The target was the (S)-ureidoglycine aminohydrolase cupin domain-containing protein from Mycolicibacterium.

Target sequence (its residues carry no prefix): MVASVAVVTHIIGNVNTIELSYSESTVEGHPAISTGVYPLDEVAGGSMGVWEGKPGVFVGAPHADEVFVVLSGSATITAGQDAPVSTAQGDIVRLAKDVEVRWDIAETLRIFYIFP

Starting antibody Fv (heavy chain H: and light chain L:, each numbered sequentially): VH: QVQLVQSGAEVKKPGASVKVSCKASGYTENLLRMHWVRQAPGQGLEWMGTITIVHGKTNYAQKFQGRVSMTRDTSTSTVYMELSSLRYEDTAVYYCARLLGDGLPVPIFNPEDLEDYWGQGTLVTVSS VL: QSVLTQPASVSGSPGQSITISCTGTSSVIGDDSEVSWYQQHPGKAPKLMIYEDSKRPSGVSSRFSGSKSGNTASLTISGLQAEDEADYYCFSFKRGSPPVFGGGTKLTVL

A model of the two together, with the target as the first chain:
Amino acid sequence: MVASVAVVTHIIGNVNTIELSYSESTVEGHPAISTGVYPLDEVAGGSMGVWEGKPGVFVGAPHADEVFVVLSGSATITAGQDAPVSTAQGDIVRLAKDVEVRWDIAETLRIFYIFP
Amino acid sequence: QVQLVQSGAEVKKPGASVKVSCKASGYTENLLRMHWVRQAPGQGLEWMGTITIVHGKTNYAQKFQGRVSMTRDTSTSTVYMELSSLRYEDTAVYYCARLLGDGLPVPIFNPEDLEDYWGQGTLVTVSS
Amino acid sequence: QSVLTQPASVSGSPGQSITISCTGTSSVIGDDSEVSWYQQHPGKAPKLMIYEDSKRPSGVSSRFSGSKSGNTASLTISGLQAEDEADYYCFSFKRGSPPVFGGGTKLTVL
Repeated sequence: MVASVAVVTHIIGNVNTIELSYSESTVEGHPAISTGVYPLDEVAGGSMGVWEGKPGVFVGAPHADEVFVVLSGSATITAGQDAPVSTAQGDIVRLAKDVEVRWDIAETLRIFYIFP
Repeated sequence: QVQLVQSGAEVKKPGASVKVSCKASGYTENLLRMHWVRQAPGQGLEWMGTITIVHGKTNYAQKFQGRVSMTRDTSTSTVYMELSSLRYEDTAVYYCARLLGDGLPVPIFNPEDLEDYWGQGTLVTVSS
Repeated sequence: QSVLTQPASVSGSPGQSITISCTGTSSVIGDDSEVSWYQQHPGKAPKLMIYEDSKRPSGVSSRFSGSKSGNTASLTISGLQAEDEADYYCFSFKRGSPPVFGGGTKLTVL
């Protein structure tokens, strides 16, 4: 453990308003989309944080098993060859490591993600 | 393609400080953390610490706690590493790097972003 | 001195296979860690050869493979070639711990 300062109870941030770092994400055969992230480095080594994807198509696979909660927005998620699943605010979604997922984001999707 | 370009070689006396810069150029990506790694002549790689770009928070190896400071200037896409109270054993090449295996929890990776980026290295020589 | 132990040197002849080990305690390497392997030629920055224990970046020869079992990671280089002569470092990341490089292994191709 790095030398630490005593930690008291405090608010780390607000998942709905915390400022994200945005970049373009590219997927072969699809227009680039804007995605943003804020990793909570103070919590469990950064195993959780806030992520956002603007409308469009995003394809990728998580590097580890992941759970996320939909904070706002909507998307259709297609894992591997499975049938598409629509998401809505409040949904808890599990993604399996290395399984490719297609995201069809209709309204800017904002999530709180966790790598258990 | 991201490139990391570091400031030039430095010669310092014991007890001085050195500040090395690392400028990222190319397109903006999920370059979320920058690591600093040094290598003394004939020696192995040594992780010094990291800075997370979006919020500027740092995590330092215990060995350097109290002597190292990492900062960033988002307007110029530049990170800095400053090492104080220099000793002759601090003579090394200092690298900035984006390390793919640093466990950054991006929940959805674009496969095209699966690359490391390393600066060219900055030789810091500490001599009297 | 590194908490990840690698042999100081290994050698092999062209065409042979060699394996470089990387071992530590469960606090630095194990089931919940990710191990990367770096190749470094003299005067050059390190080059990533393996990430996430066994994955190869684009452009890295399939002669390089990685594995991890228990608290030991291994890099295997098959069909050894002269250009493989370099220093090799393991790098372990475990959430909640500082990441660490192994002490390095000099590979000589005879």

All structures and outcomes here came from computational predictions of the interface, not from measurements.

## Mutant 1: H:32 and H:59

The model suggested that H:Leu32→Asp with H:Asn59→Asp left affinity far lower than at the start. H:Leu32, in CDR-H1, had rested against the target's Val37, while H:Asn59 had no lasting contact. The mutant could not be placed reliably, but a charge plausibly made a poor partner for valine.

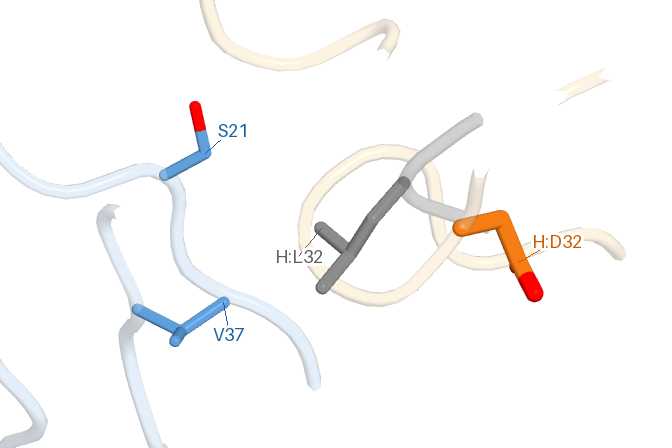
H:Leu32→Asp near Ser21 and Val37, with the old side chain gray, the new one orange and the target blue. The close-ups each come from a single predicted structure, whose polar contacts are dashed; the text counts only contacts that most of the models share.

## Mutant 2: H:28, H:32 and H:107

Combining H:Thr28→Pro, H:Leu32→Glu and H:Pro107→Tyr was likely a setback for predicted binding. H:Thr28 had only grazed Ser23, but H:Pro107, in CDR-H3, had nestled against Trp51 and Tyr113. No dependable pose emerged. Added bulk there, or another acid facing Val37, could have been responsible.

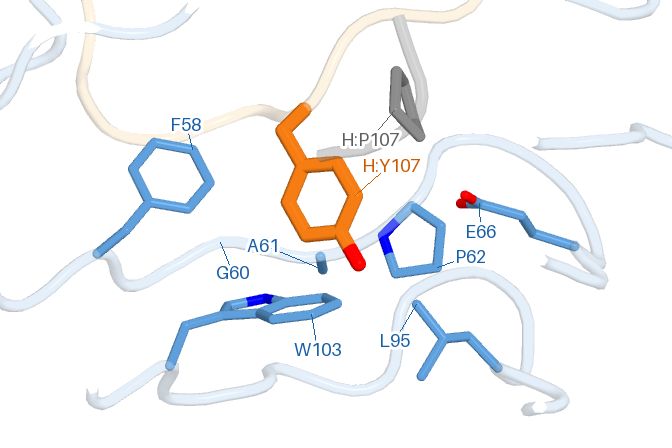
H:Pro107→Tyr overlaid on the earlier pose, near Phe58, Glu66 and Trp103.

## Mutant 3: H:55 and H:110

The H:His55→Lys, H:Asn110→Thr mutant was predicted to bind less tightly than the running best. In CDR-H2, H:His55 had leaned on Tyr38 and hydrogen-bonded to Asp41 and the Pro39 backbone. H:Asn110 had bonded to the Thr26 backbone. The new pose was uncertain, though both replacements changed the reach of a hydrogen-bonding group.

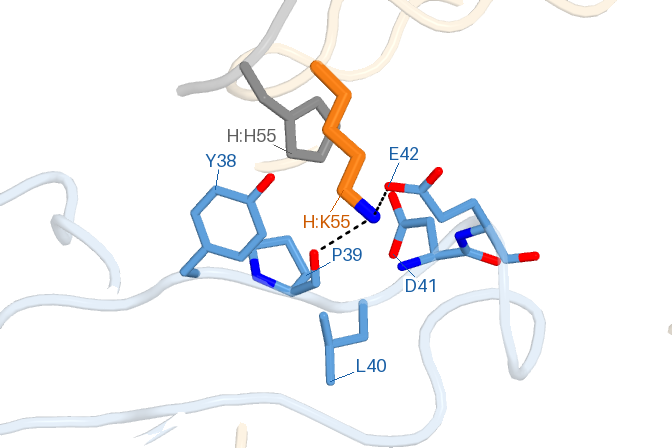
H:His55→Lys beside Tyr38, Pro39 and Asp41.

## Mutant 4: H:54 and L:96

With H:Val54→Leu and L:Gly96→Leu, the binder was expected to bind less tightly. Valine had fitted against Ser21, Tyr38 and Pro39. Leucine lost Pro39, and the salt bridge from H:Lys57 to Glu42 also disappeared. L:Leu96 merely brushed Ala44 and Gly45, apparently offering little in return.

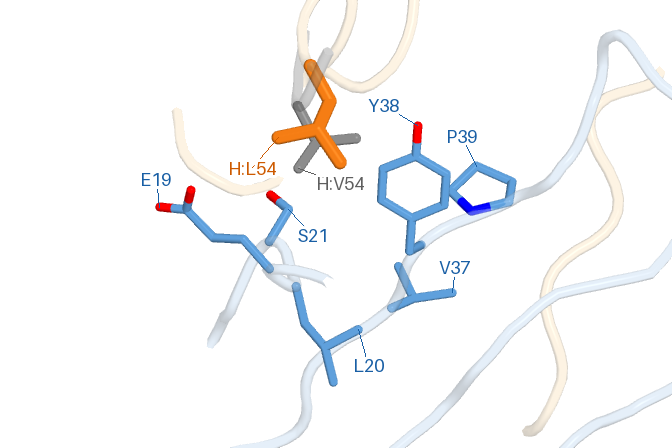
H:Val54→Leu among Ser21, Tyr38 and Pro39.

## Mutant 5: H:33, H:52 and H:110

The model suggested that H:Arg33→His, H:Thr52→Arg and H:Asn110→Tyr together lowered affinity. Asp41 had formed a salt bridge with H:Arg33 and a hydrogen bond with H:Thr52. Without a trustworthy pose, it was unclear whether the relocated arginine could reach it, or whether tyrosine fitted near Thr26.

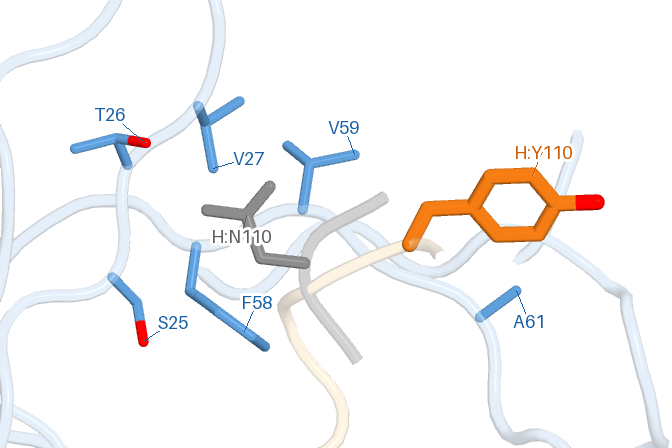
H:Asn110→Tyr overlaid on the earlier pose, near Ser25, Thr26 and Val27.

## Mutant 6: H:52 and H:106

Pairing H:Thr52→Asp with H:Val106→His was likely a large setback, by the model's estimate. H:Val106 had just skimmed Phe115, and H:Thr52 had bonded to Asp41. The mutant's position was unresolved, but repulsion between neighboring aspartates was a reasonable suspect.

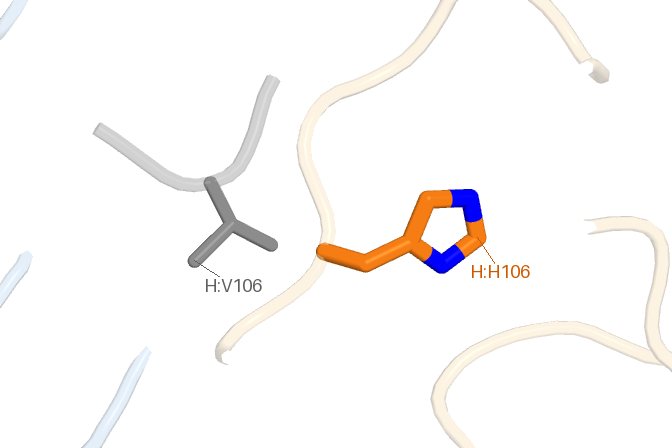
H:Val106→His overlaid on the earlier pose, with no target residue close enough to draw.

## Mutant 7: H:54, H:107 and L:51

The mutant carrying H:Val54→Met, H:Pro107→Tyr and L:Tyr51→Lys was predicted to bind less tightly than the running best. The pose shifted, and methionine traded Pro39 for Glu19 and Leu20. H:Tyr107 made no stable contact where proline had met Trp51 and Tyr113, and H:Pro105 and H:Ile108 lost contacts too. Framework position L:51 stayed out of the interface. New contacts from H:Phe109 and L:Arg95 apparently could not make up for the displaced CDR-H3.

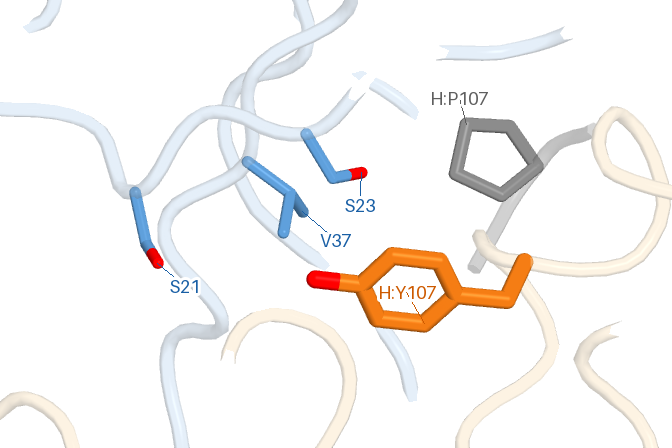
H:Pro107→Tyr near Ser21, Ser23 and Val37, with the old binder overlaid on the new pose.

## Mutant 8: H:32, H:107 and L:95

With H:Leu32→Ile, H:Pro107→Val and L:Arg95→Val, the binder was expected to bind far less tightly, and no convincing pose emerged. L:Arg95, in CDR-L3, had lain against Ser47 and Phe115. Both heavy-chain positions stayed hydrophobic, so shape or proline's rigidity may have mattered, though the lost arginine clouded that reading.

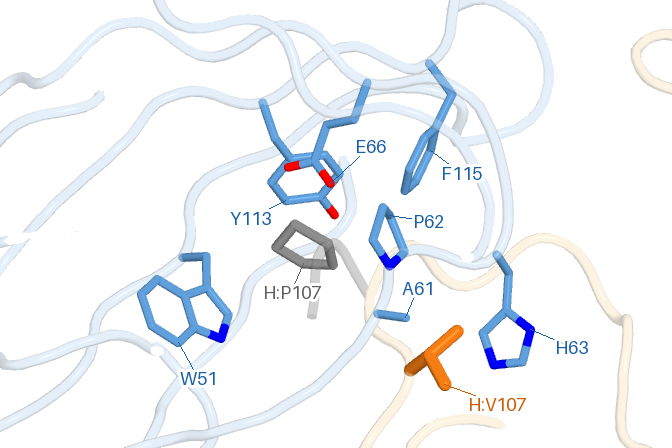
H:Pro107→Val overlaid on the earlier pose, near Trp51, Tyr113 and Phe115.

## Mutant 9: H:59, H:114 and L:95

The model suggested that H:Asn59→Leu, H:Leu114→Ile and L:Arg95→Lys left affinity about where it was. Neither heavy-chain position engaged the target before or after. Lysine exchanged Ser47 and Phe115 for Ala44, hinting that arginine's particular contacts were negotiable. The starting design remained the running best.

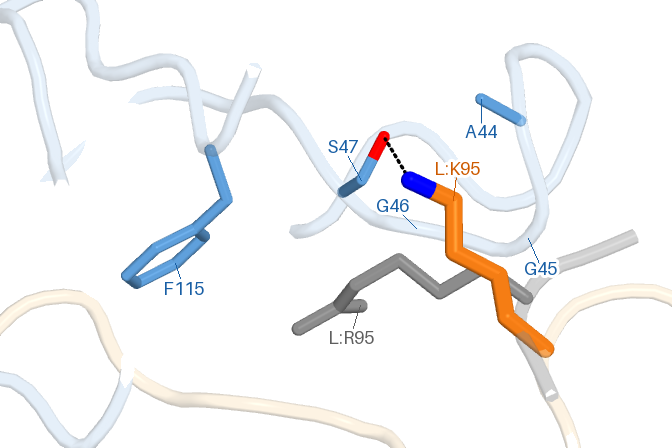
L:Arg95→Lys near Ala44, Ser47 and Phe115.

## Mutant 10: H:52 and H:105

H:Thr52→Ile with H:Pro105→Trp was likely an improvement in predicted binding, and became the running best. Proline had touched Pro39 and bonded through its backbone to Tyr113. In a shifted pose, tryptophan lay against His63, Ala64 and Phe115, its backbone bonding to Ser47. Isoleucine could not keep threonine's bond to Asp41, and H:Arg33 and H:His55 also let go of that residue. The new aromatic contacts may have outweighed those losses, although neither mutation was tested alone.

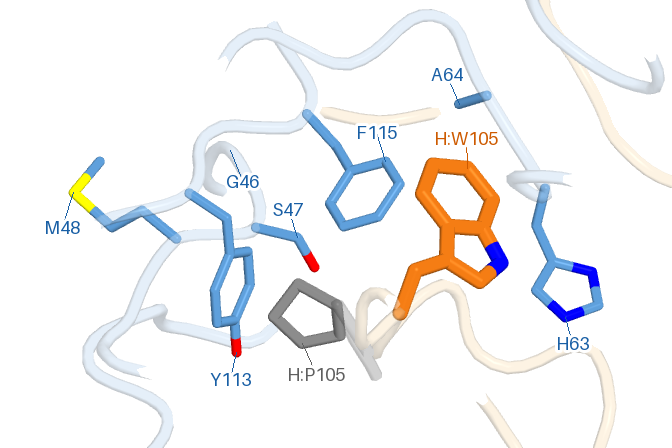
H:Pro105→Trp among Ser47, His63, Ala64 and Phe115.

## Mutant 11: H:54, H:106 and H:109

The H:Val54→Ile, H:Val106→Ile, H:Phe109→Leu mutant was predicted to bind about as well as the running best, and was not kept. H:Ile54 swapped Pro39 for Leu20 and Ser21, H:Ile106 settled more firmly against Val37, and H:Leu109 retained the His63 contact. Every larger residue at H:54 had now lost Pro39, but that loss did not always bring a predicted penalty.

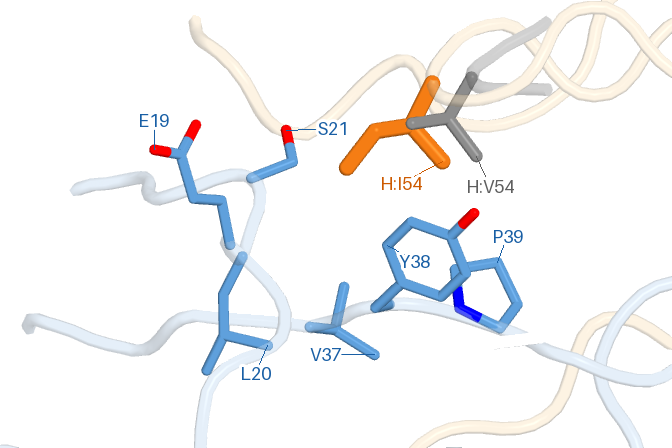
H:Val54→Ile among Leu20, Ser21, Tyr38 and Pro39.

## Mutant 12: H:32, H:103 and H:107

With H:Leu32→Thr, H:Gly103→Tyr and H:Pro107→Asn, the binder was expected to bind far less tightly. Leucine had covered Val37, glycine's backbone had bonded to Ser47, and proline had sat against Trp51, Ile111 and Tyr113. No reliable pose was found. Polar groups on those hydrophobic surfaces, or lost glycine flexibility, could explain the drop.

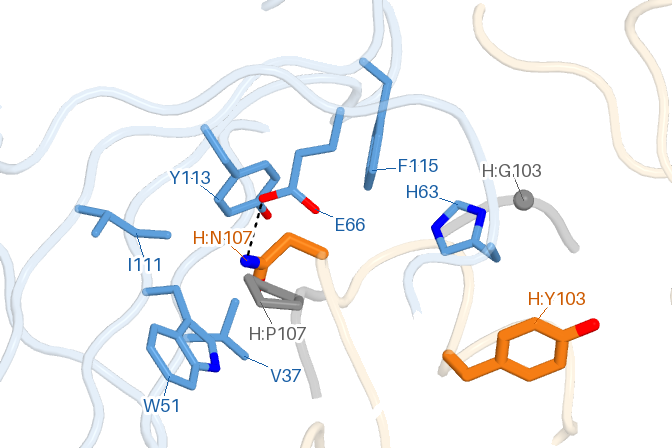
H:Pro107→Asn and H:Gly103→Tyr, with Val37, Trp51, Ile111 and Tyr113.

## Mutant 13: H:29, H:108 and H:109

The model suggested that H:Glu29→Asn, H:Ile108→Leu and H:Phe109→Gly raised affinity, and all were carried forward. H:Asn29 still touched Ser23, and H:Leu108 kept isoleucine's aromatic partners, Trp51, Phe58 and Trp103. Glycine gave up the His63 contact. These contacts did not explain the gain, though a freer loop or a better-fitting leucine might have contributed.

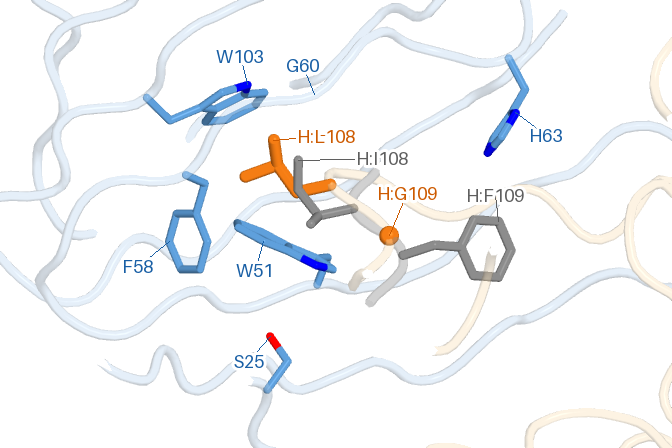
H:Ile108→Leu and H:Phe109→Gly near Trp51, Phe58, His63 and Trp103.

## Mutant 14: H:50 and H:55

H:Thr50→Met with H:His55→Met was likely a setback for modelled affinity. H:50 had no lasting contact either way. H:Met55 kept Tyr38 and reached Leu40, but its side chain could not replace histidine's hydrogen bond to the Pro39 backbone. Elsewhere, H:Leu32 left Val37 and L:Glu52 lost its bond to His63, suggesting a wider loosening.

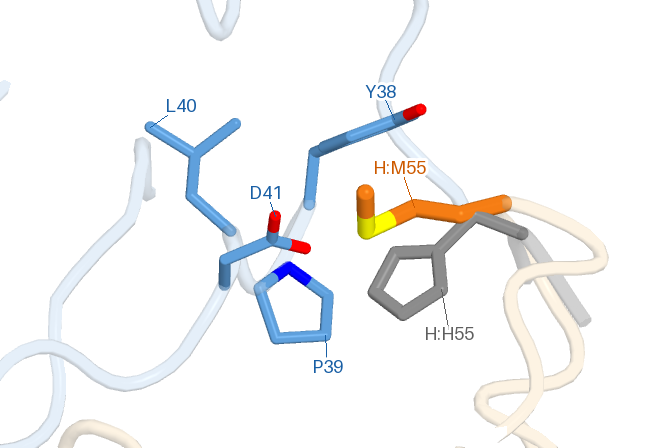
H:His55→Met beside Tyr38, Pro39 and Leu40.

## Mutant 15: H:52, H:105 and H:114

The H:Ile52→Thr, H:Trp105→Tyr, H:Leu114→Asp mutant was predicted to bind more tightly than the running best, and replaced it. The restored threonine hydrogen-bonded to Glu42, which isoleucine had only pressed against. Tyrosine kept His63, Ala64 and Phe115, while H:114 stayed clear of the target. H:105 and H:Gly103 lost their backbone bonds to Ser47, which L:Arg95 now touched. Giving Glu42 a hydroxyl partner while keeping an aromatic ring at H:105 may have helped.

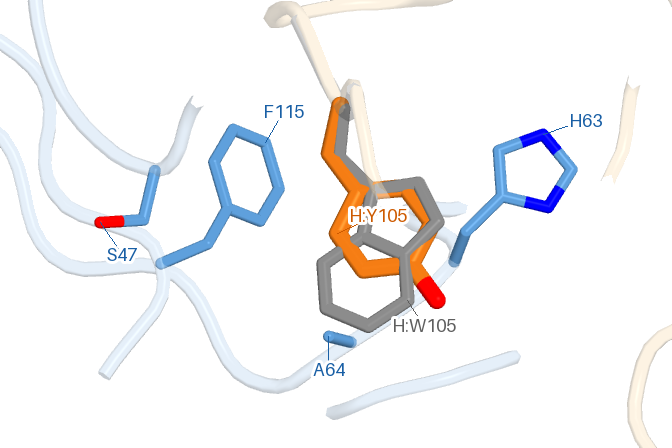
H:Trp105→Tyr among Ser47, His63, Ala64 and Phe115.

## What the predictions favored

Mutant 15 was the overall best, predicted to bind far better than the start, with moderate confidence in its interface. Its net mutations were H:Glu29→Asn, H:Pro105→Tyr, H:Ile108→Leu, H:Phe109→Gly and H:Leu114→Asp.

Final sequence: VH: QVQLVQSGAEVKKPGASVKVSCKASGYTNNLLRMHWVRQAPGQGLEWMGTITIVHGKTNYAQKFQGRVSMTRDTSTSTVYMELSSLRYEDTAVYYCARLLGDGLYVPLGNPEDDEDYWGQGTLVTVSS VL: QSVLTQPASVSGSPGQSITISCTGTSSVIGDDSEVSWYQQHPGKAPKLMIYEDSKRPSGVSSRFSGSKSGNTASLTISGLQAEDEADYYCFSFKRGSPPVFGGGTKLTVL

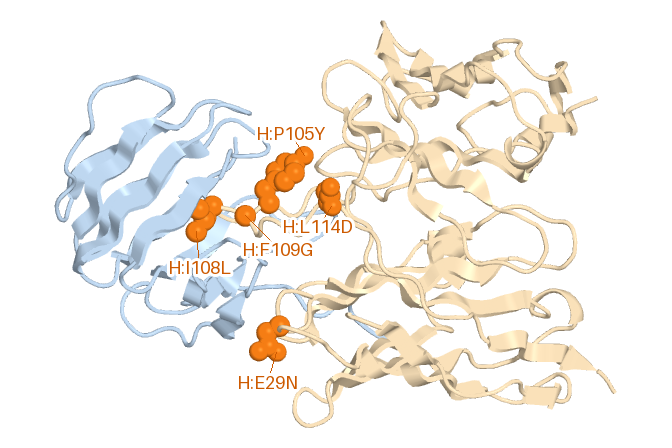
The final complex, with the target pale blue, the binder pale orange and side chains that differ from the start as orange spheres.

The predictions favored a hydrophobic CDR-H3: an aromatic ring at H:105 against His63, Ala64 and Phe115, proline at H:107 against Trp51, Ile111 and Tyr113, and leucine at H:108 among Trp51, Phe58 and Trp103. Along the strand from Val37 to Pro39, they favored leucine at H:32, valine or isoleucine at H:54, and histidine at H:55 to bond with the backbone.

The target's acidic residues had complementary partners in the best model. H:Arg33 and H:Thr52 met Glu42, and L:Lys55 bridged to Asp98. Nearby L:Glu52 bonded to His63 despite sharing Asp98's charge.

Most mutations came in groups, so individual effects remained inferences. Still, the predictions argued against a charged residue at H:52, and every mutant that replaced H:Leu32, H:His55 or H:Pro107 was predicted to bind less well.